# Side-chain choices in a minibinder against a DUF5666 protein

The target, from a DUF5666 domain-containing protein of Nitrospirota: MPTIWGHLEKVDELLAPSPHVQVRTFLPGGIVIRVRAYIGAQTLIARGTDAVDVSDLREGEFVEVSYRQGKEGRLNAVTIYVRPEQTVGG

The starting minibinder, 74 residues long: SALEARILRLARQLVRSMETAPDWITFRVKGSGLGGRYAKFAEFSEADKERIRAALLEIVRPDAEYNAALAENQ

Structure prediction before any mutation:
Amino acid sequence: MPTIWGHLEKVDELLAPSPHVQVRTFLPGGIVIRVRAYIGAQTLIARGTDAVDVSDLREGEFVEVSYRQGKEGRLNAVTIYVRPEQTVGG
Amino acid sequence: SALEARILRLARQLVRSMETAPDWITFRVKGSGLGGRYAKFAEFSEADKERIRAALLEIVRPDAEYNAALAENQ
């Protein structure tokens, strides 16, 4: 299952009418990619070993998100793991 | 490593997703004519599109597992 890592963007946007996360990943050459993945009832969100709700996520947290592409072309989050902030590539 | 393998799969999935679900994947390119805002791939100049492709290929850079899979398919 594909996985993305990076930093969460604004938490208030994550609670908009369609629950989702937006994750920023810095690429070589001064390029930033932003990916939006939608949160459903089956999405597991954890900080360390503790399950948390989407409302517990904060802008700037370093996360690892696994996702699948839905039939409508949207990206649906399967797992969101909050990790301690780390250096790039680690 | 498992992380490197996941990063390579991510890069390939992002390239495919960029083509099939462009509304959910946007880019910010330093020095682009778009004023540093996030935009879909199609909105960039051809030069900036190539910068994005090059950056994505750096992430897809072959590792030992990937290279072995390529050799087996020849």

The site is built mostly of β-strands. The binder's strand and its flanking loop residues pair with the target's backbone from Gly30 to Arg36. Binder helix 1 lies over target Pro2, Thr3 and Ile4 and reaches Gln69, while helix 2 covers target Leu27 and Pro28.

Every structure, gain, loss and unchanged result here is a computational estimate, not a measurement.

## The paired strand and its surroundings

What does R28N do in the binder's strand, where Arg28 shares a backbone hydrogen bond with target Val32? It is predicted to be neutral. Asn28 keeps that bond, which needs no particular side chain, although binder Thr26 loses a side-chain hydrogen bond to target Arg34. The parent sequence stays, as it does unless a mutant ranks better.

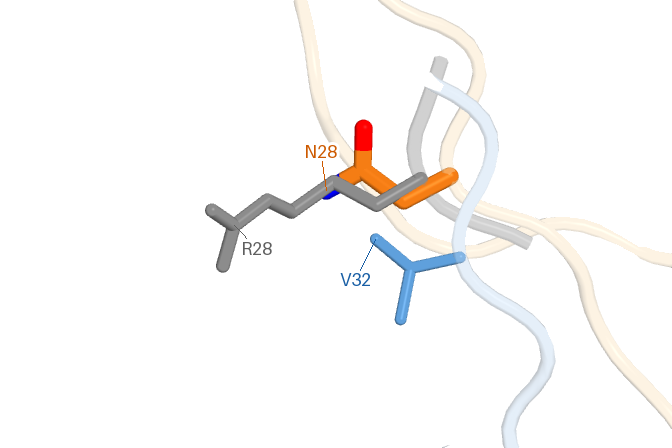
R28N beside target Val32, with the old side chain gray, the new one orange and the target blue. Only one of the repeated predictions is pictured each time, with dashes for its possible hydrogen bonds; the text counts only contacts that most of the models share.

How does I52Y/L56Y fare in helix 2, where Ile52 grazes target Ile31 and Leu56 rests on target Leu27? The mutant ranks far worse. It cannot be placed reliably on the target, so its contacts are unknown. The bulky rings may overcrowd this aliphatic patch, but neither mutation can be blamed alone.

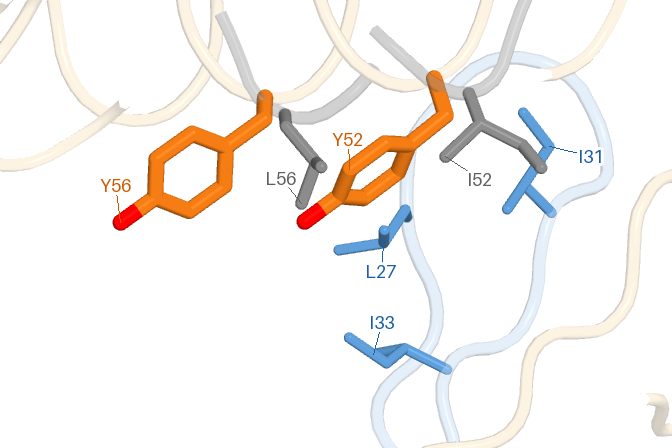
I52Y/L56Y laid onto the parent's pose, with target Leu27, Ile31 and Ile33.

What about I25D/Y38Q? Binder Ile25 nestles among target Ile33, Val35 and Leu75, and loop residue Tyr38 lies against target Val32 and Arg34. The pair is predicted to be severely damaging, and no dependable pose emerges. Burying a charge among hydrophobic side chains is a plausible cause, though Y38Q may contribute.

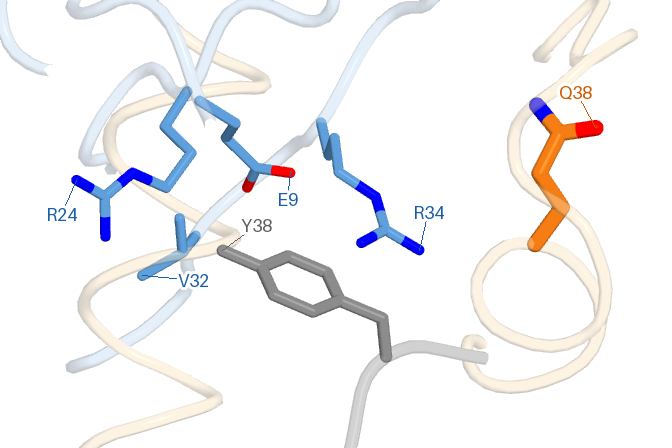
Y38Q laid onto the parent's pose, with target Glu9, Arg24, Val32 and Arg34.

Does R28K, which retains the positive charge opposite target Val32, make a difference? It ranks about level with the parent sequence. Lys28 keeps the backbone bond and also leans on Val32. Together with R28N, this suggests that the position contributes mainly through its backbone.

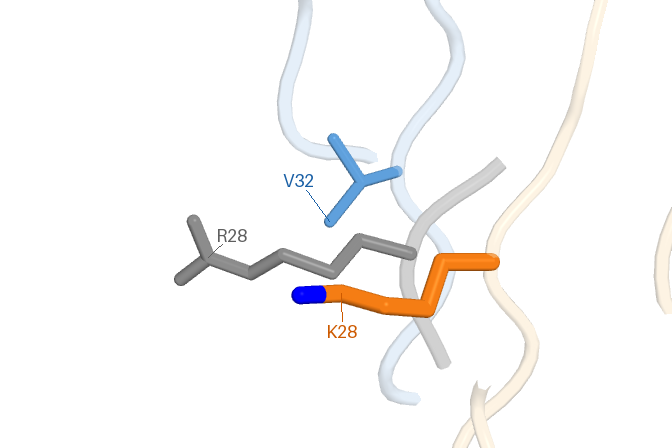
R28K beside target Val32.

What happens with A21L in the loop before the strand, where Ala21 touches target Gly73? The mutation is expected to reduce affinity. Leu21 finds no lasting contact, and binder Thr20 loses its hydrogen bond to target Gln69. The larger side chain probably keeps the loop from settling.

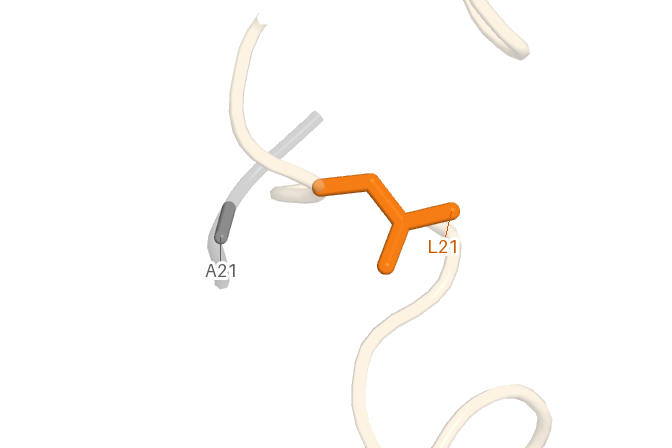
A21L, with the old binder laid onto the new pose and no target residue near enough to draw.

What is the effect of F27I, at a strand position where Phe27 presses on target Ile33? This mutant ranks far better and becomes the parent sequence. Ile27 still meets Ile33, but the pose shifts, bringing binder Ile52 onto target Ile31 and binder Leu56 onto target Ile33. A smaller, β-branched residue suits a strand and may let helix 2 close in.

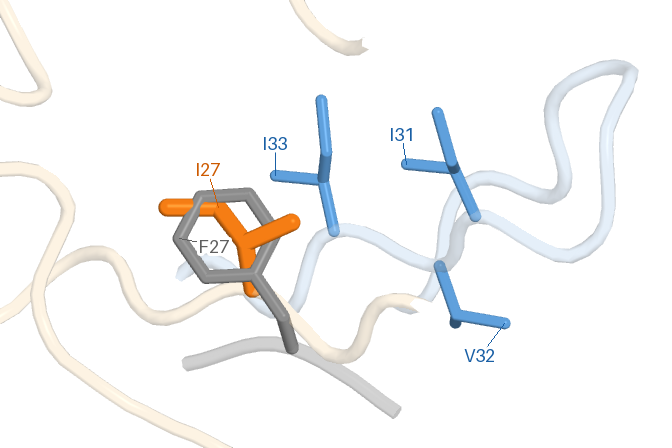
F27I with target Ile31, Val32 and Ile33.

## The loops and helix 1

How does W24Y/D63E compare? Loop residue Trp24 bonds to the backbone of target Arg36 and touches target Arg36, Tyr38, Arg74 and Leu75, while Asp63 in helix 2 meets target Trp5. The pair is predicted to be beneficial, and both mutations join the parent sequence. Tyr24 keeps the backbone bond and trades packing against Arg36 for target Gly73; Glu63 stays on Trp5. The smaller ring may fit better, but the credit cannot be divided.

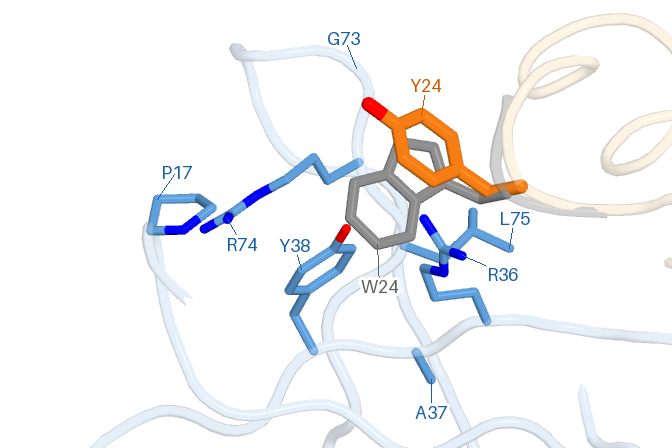
W24Y among target Arg36, Tyr38, Gly73, Arg74 and Leu75.

What follows from S17I/A21L? Ser17 in helix 1 hydrogen-bonds to target Tyr67, and binder Ala21 now sits against target Leu75. A large drop in affinity is predicted. Ile17 touches Tyr67 without the hydrogen bond, and although Leu21 reaches target Gln69, Gly73 and Leu75, binder Thr20 loses its bonds to Gln69. Extra hydrophobic bulk seems a poor exchange for these polar links.

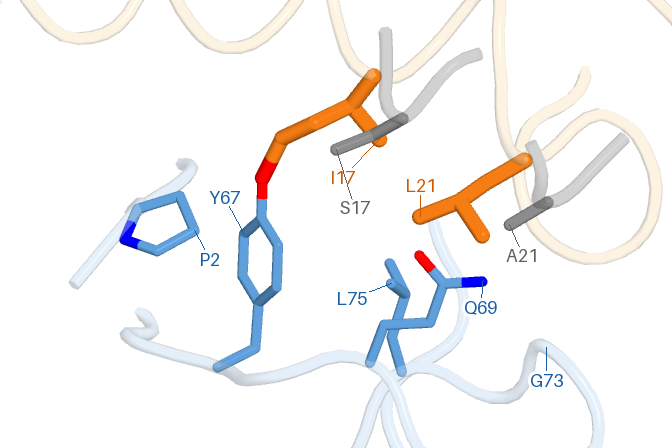
S17I/A21L with target Pro2, Tyr67, Gln69, Gly73 and Leu75.

What if Y24R replaces the ring lying against target Tyr38, Gly73, Arg74 and Leu75? The mutant ranks worse. Arg24 retains the backbone bond and much of the packing, but brings a positive charge close to target Arg36 and Arg74. Repulsion is the likely cost.

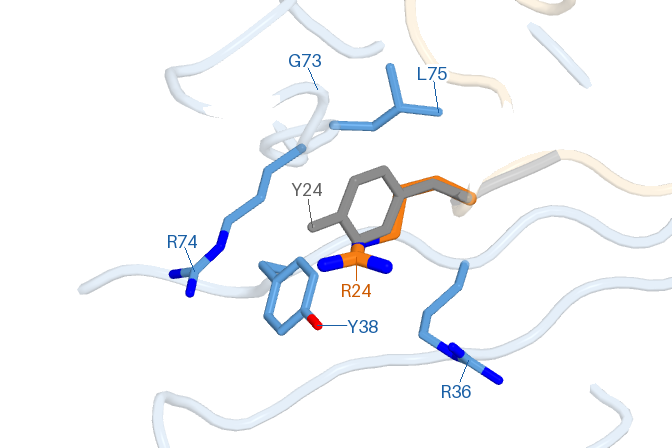
Y24R with target Arg36, Tyr38, Gly73, Arg74 and Leu75.

How does Y38E affect the binder loop where Tyr38 covers target Val32 and Arg34? It is predicted to be tolerated, with no gain. Glu38 gives up Val32 and forms a salt bridge with Arg34, while binder Arg51 loses its hydrogen bond to the backbone of target Gly29. The new charge pair may roughly offset the losses.

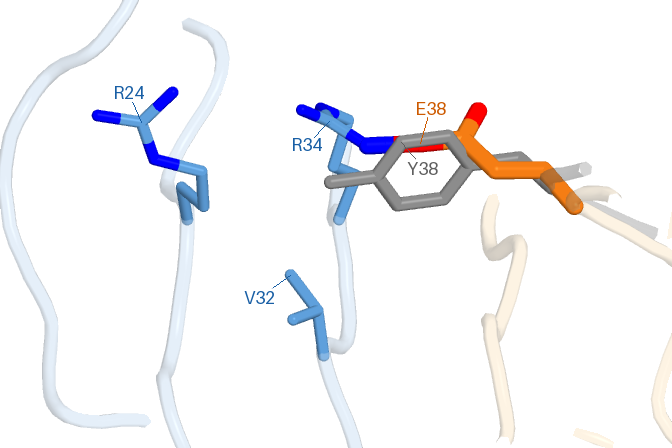
Y38E with target Arg24, Val32 and Arg34.

Where does L14F/T26V rank? Leu14 in helix 1 contacts target Ile4, and Thr26 in the strand pairs with the backbone of target Arg34. The mutant ranks worse than the parent sequence. Phe14 adds target Tyr67 and Val26 adds packing against Arg34, but binder Met18 leaves target Ile33 and binder Ile59 leaves target Trp5. Either mutation could be disturbing the wider fit.

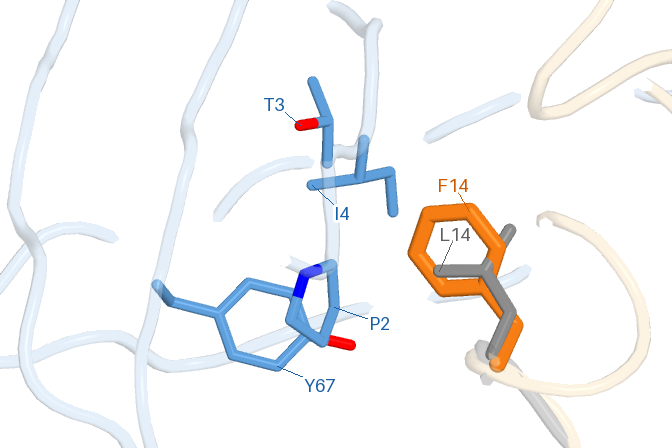
L14F with target Pro2, Thr3, Ile4 and Tyr67.

## Helix 2 and the loop before the strand

What does A55L do in helix 2, where Ala55 sits against target Leu27? It is predicted to be deleterious. Leu55 meets target Ile31 instead, and the pose shifts. Binder Leu10 gains contacts, but binder Met18 and Ile27 come off target Ile33, and binder Val29 off Ile31. The leucine may act as a wedge beside the central hydrophobic patch.

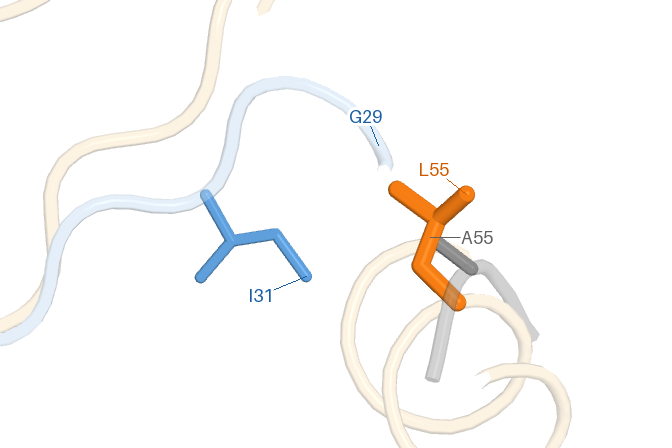
A55L near target Gly29 and Ile31, with the old binder laid onto the new pose.

And A21G, which removes the methyl group touching target Leu75? Affinity is expected to fall. Gly21 only brushes target Gln69 and Gly73, and in the altered pose binder Met18 and Glu58 part from target Ile33 and Pro28, respectively. Since leucine also ranks worse here, alanine appears to offer contact without crowding.

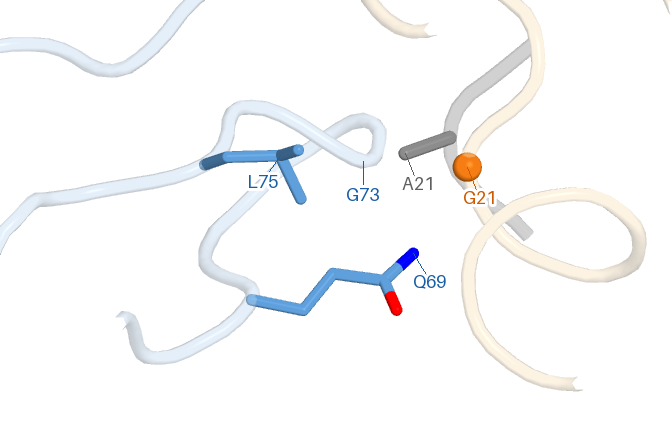
A21G with target Gln69, Gly73 and Leu75.

What comes of T26Y/A55V, changing the threonine paired with target Arg34 and the alanine on target Leu27? The combination is predicted to be damaging. Tyr26 keeps the backbone bond, while Val55 moves to target Pro28 and Ile31. The binder shifts, and its Met18 again loses target Ile33. The resemblance to A55L suggests limited room at position 55, though T26Y may share responsibility.

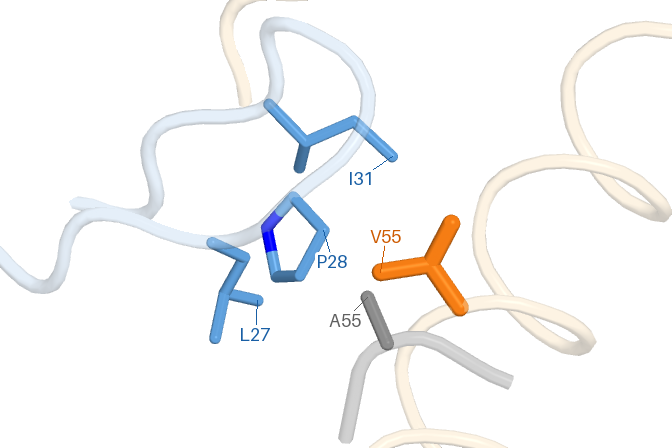
A55V with target Leu27, Pro28 and Ile31.

What happens when E63R reverses the charge of the helix 2 residue lying on target Trp5? The ranking is essentially unchanged. Arg63 stays on Trp5 and forms a salt bridge with target Glu64, but also approaches target Arg83. Attraction and repulsion may cancel on this surface of mixed charge.

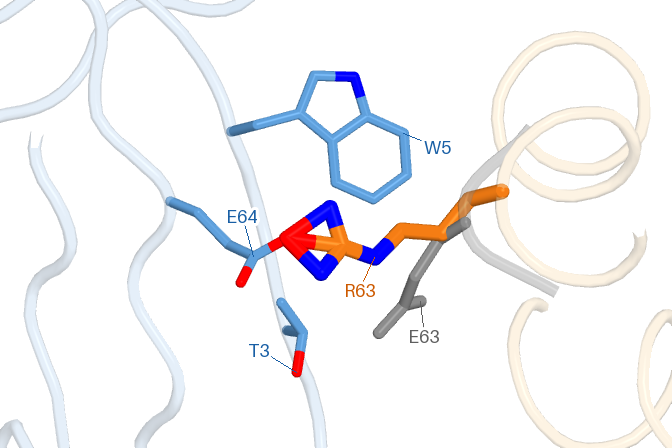
E63R with target Thr3, Trp5 and Glu64.

How does L14F/Y24L fare, given that binder Leu14 touches target Ile4 and binder Tyr24 touches target Tyr38, Gly73, Arg74 and Leu75? It is predicted to be strongly deleterious. Phe14 reaches target Ile33, which binder Met18 loses. Leu24 keeps the backbone bond but misses Tyr38 and Gly73. The fall is steeper than with L14F/T26V, hinting that the ring at position 24 matters, although Y24L is not tested alone.

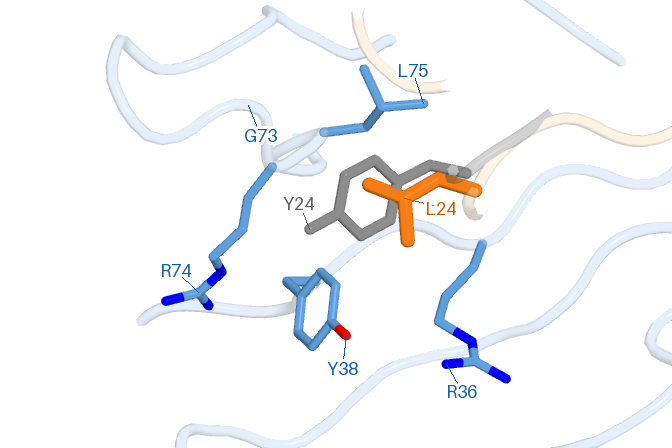
Y24L with target Arg36, Tyr38, Gly73, Arg74 and Leu75.

What about I59K in helix 2, where Ile59 contacts target Trp5, Thr25 and Leu27? It is expected to enhance affinity and enters the parent sequence. Lys59 gives up Trp5, keeps Thr25 and Leu27, and forms a salt bridge with target Glu85. Binder Ile52 and Leu56 regain target Ile31 and Leu27, respectively. Lysine's hydrocarbon stem and charged tip probably both help, enough to outweigh the approach of binder Glu63 to the like-charged Glu85.

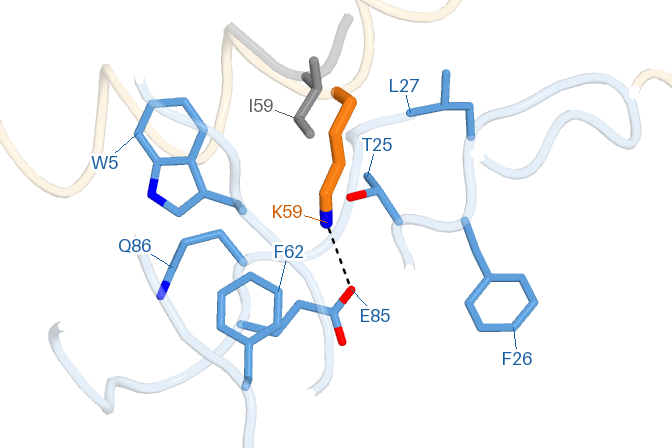
I59K with target Trp5, Thr25, Leu27 and Glu85.

## The whole interface

The best design carries W24Y/F27I/I59K/D63E and ranks far better than the start, with a confidently predicted interface.

Its sequence: SALEARILRLARQLVRSMETAPDYITIRVKGSGLGGRYAKFAEFSEADKERIRAALLEKVRPEAEYNAALAENQ

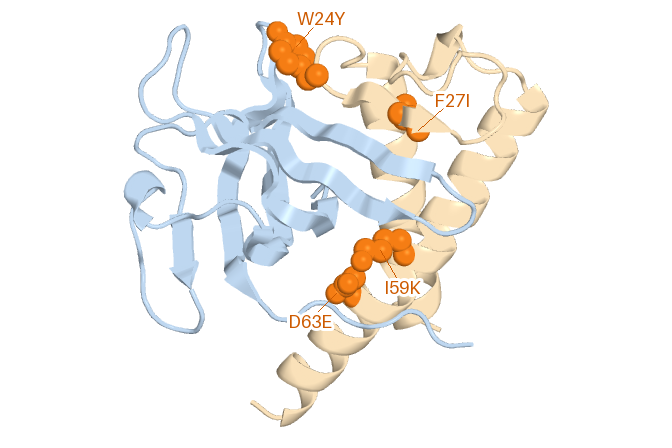
The whole complex, with the target pale blue, the binder pale orange and the side chains that differ from the start as orange spheres.

The predictions favor a binder that pairs with the target's backbone from Gly30 to Arg36 and covers target Leu27, Ile31, Ile33, Val35 and Leu75 with aliphatic side chains. Binder Ile25, Ile27, Val29, Ile52 and Leu56 do this work, with isoleucine much preferred to phenylalanine at 27.

Around that center, they favor alanine at binder positions 21 and 55, an aromatic ring at 24, and hydrogen bonds from Ser17 and Thr20 to target Tyr67 and Gln69. Lysine suits binder position 59, within reach of target Glu85. Binder positions 28, 38 and 63 each tolerate a change of charge.

The predictions disfavor leucine or glycine at binder position 21, added bulk at 55 and a positive charge at 24. On the less certain evidence of double mutants, they also argue against aspartate at 25, tyrosines at 52 and 56, isoleucine at 17 and phenylalanine at 14.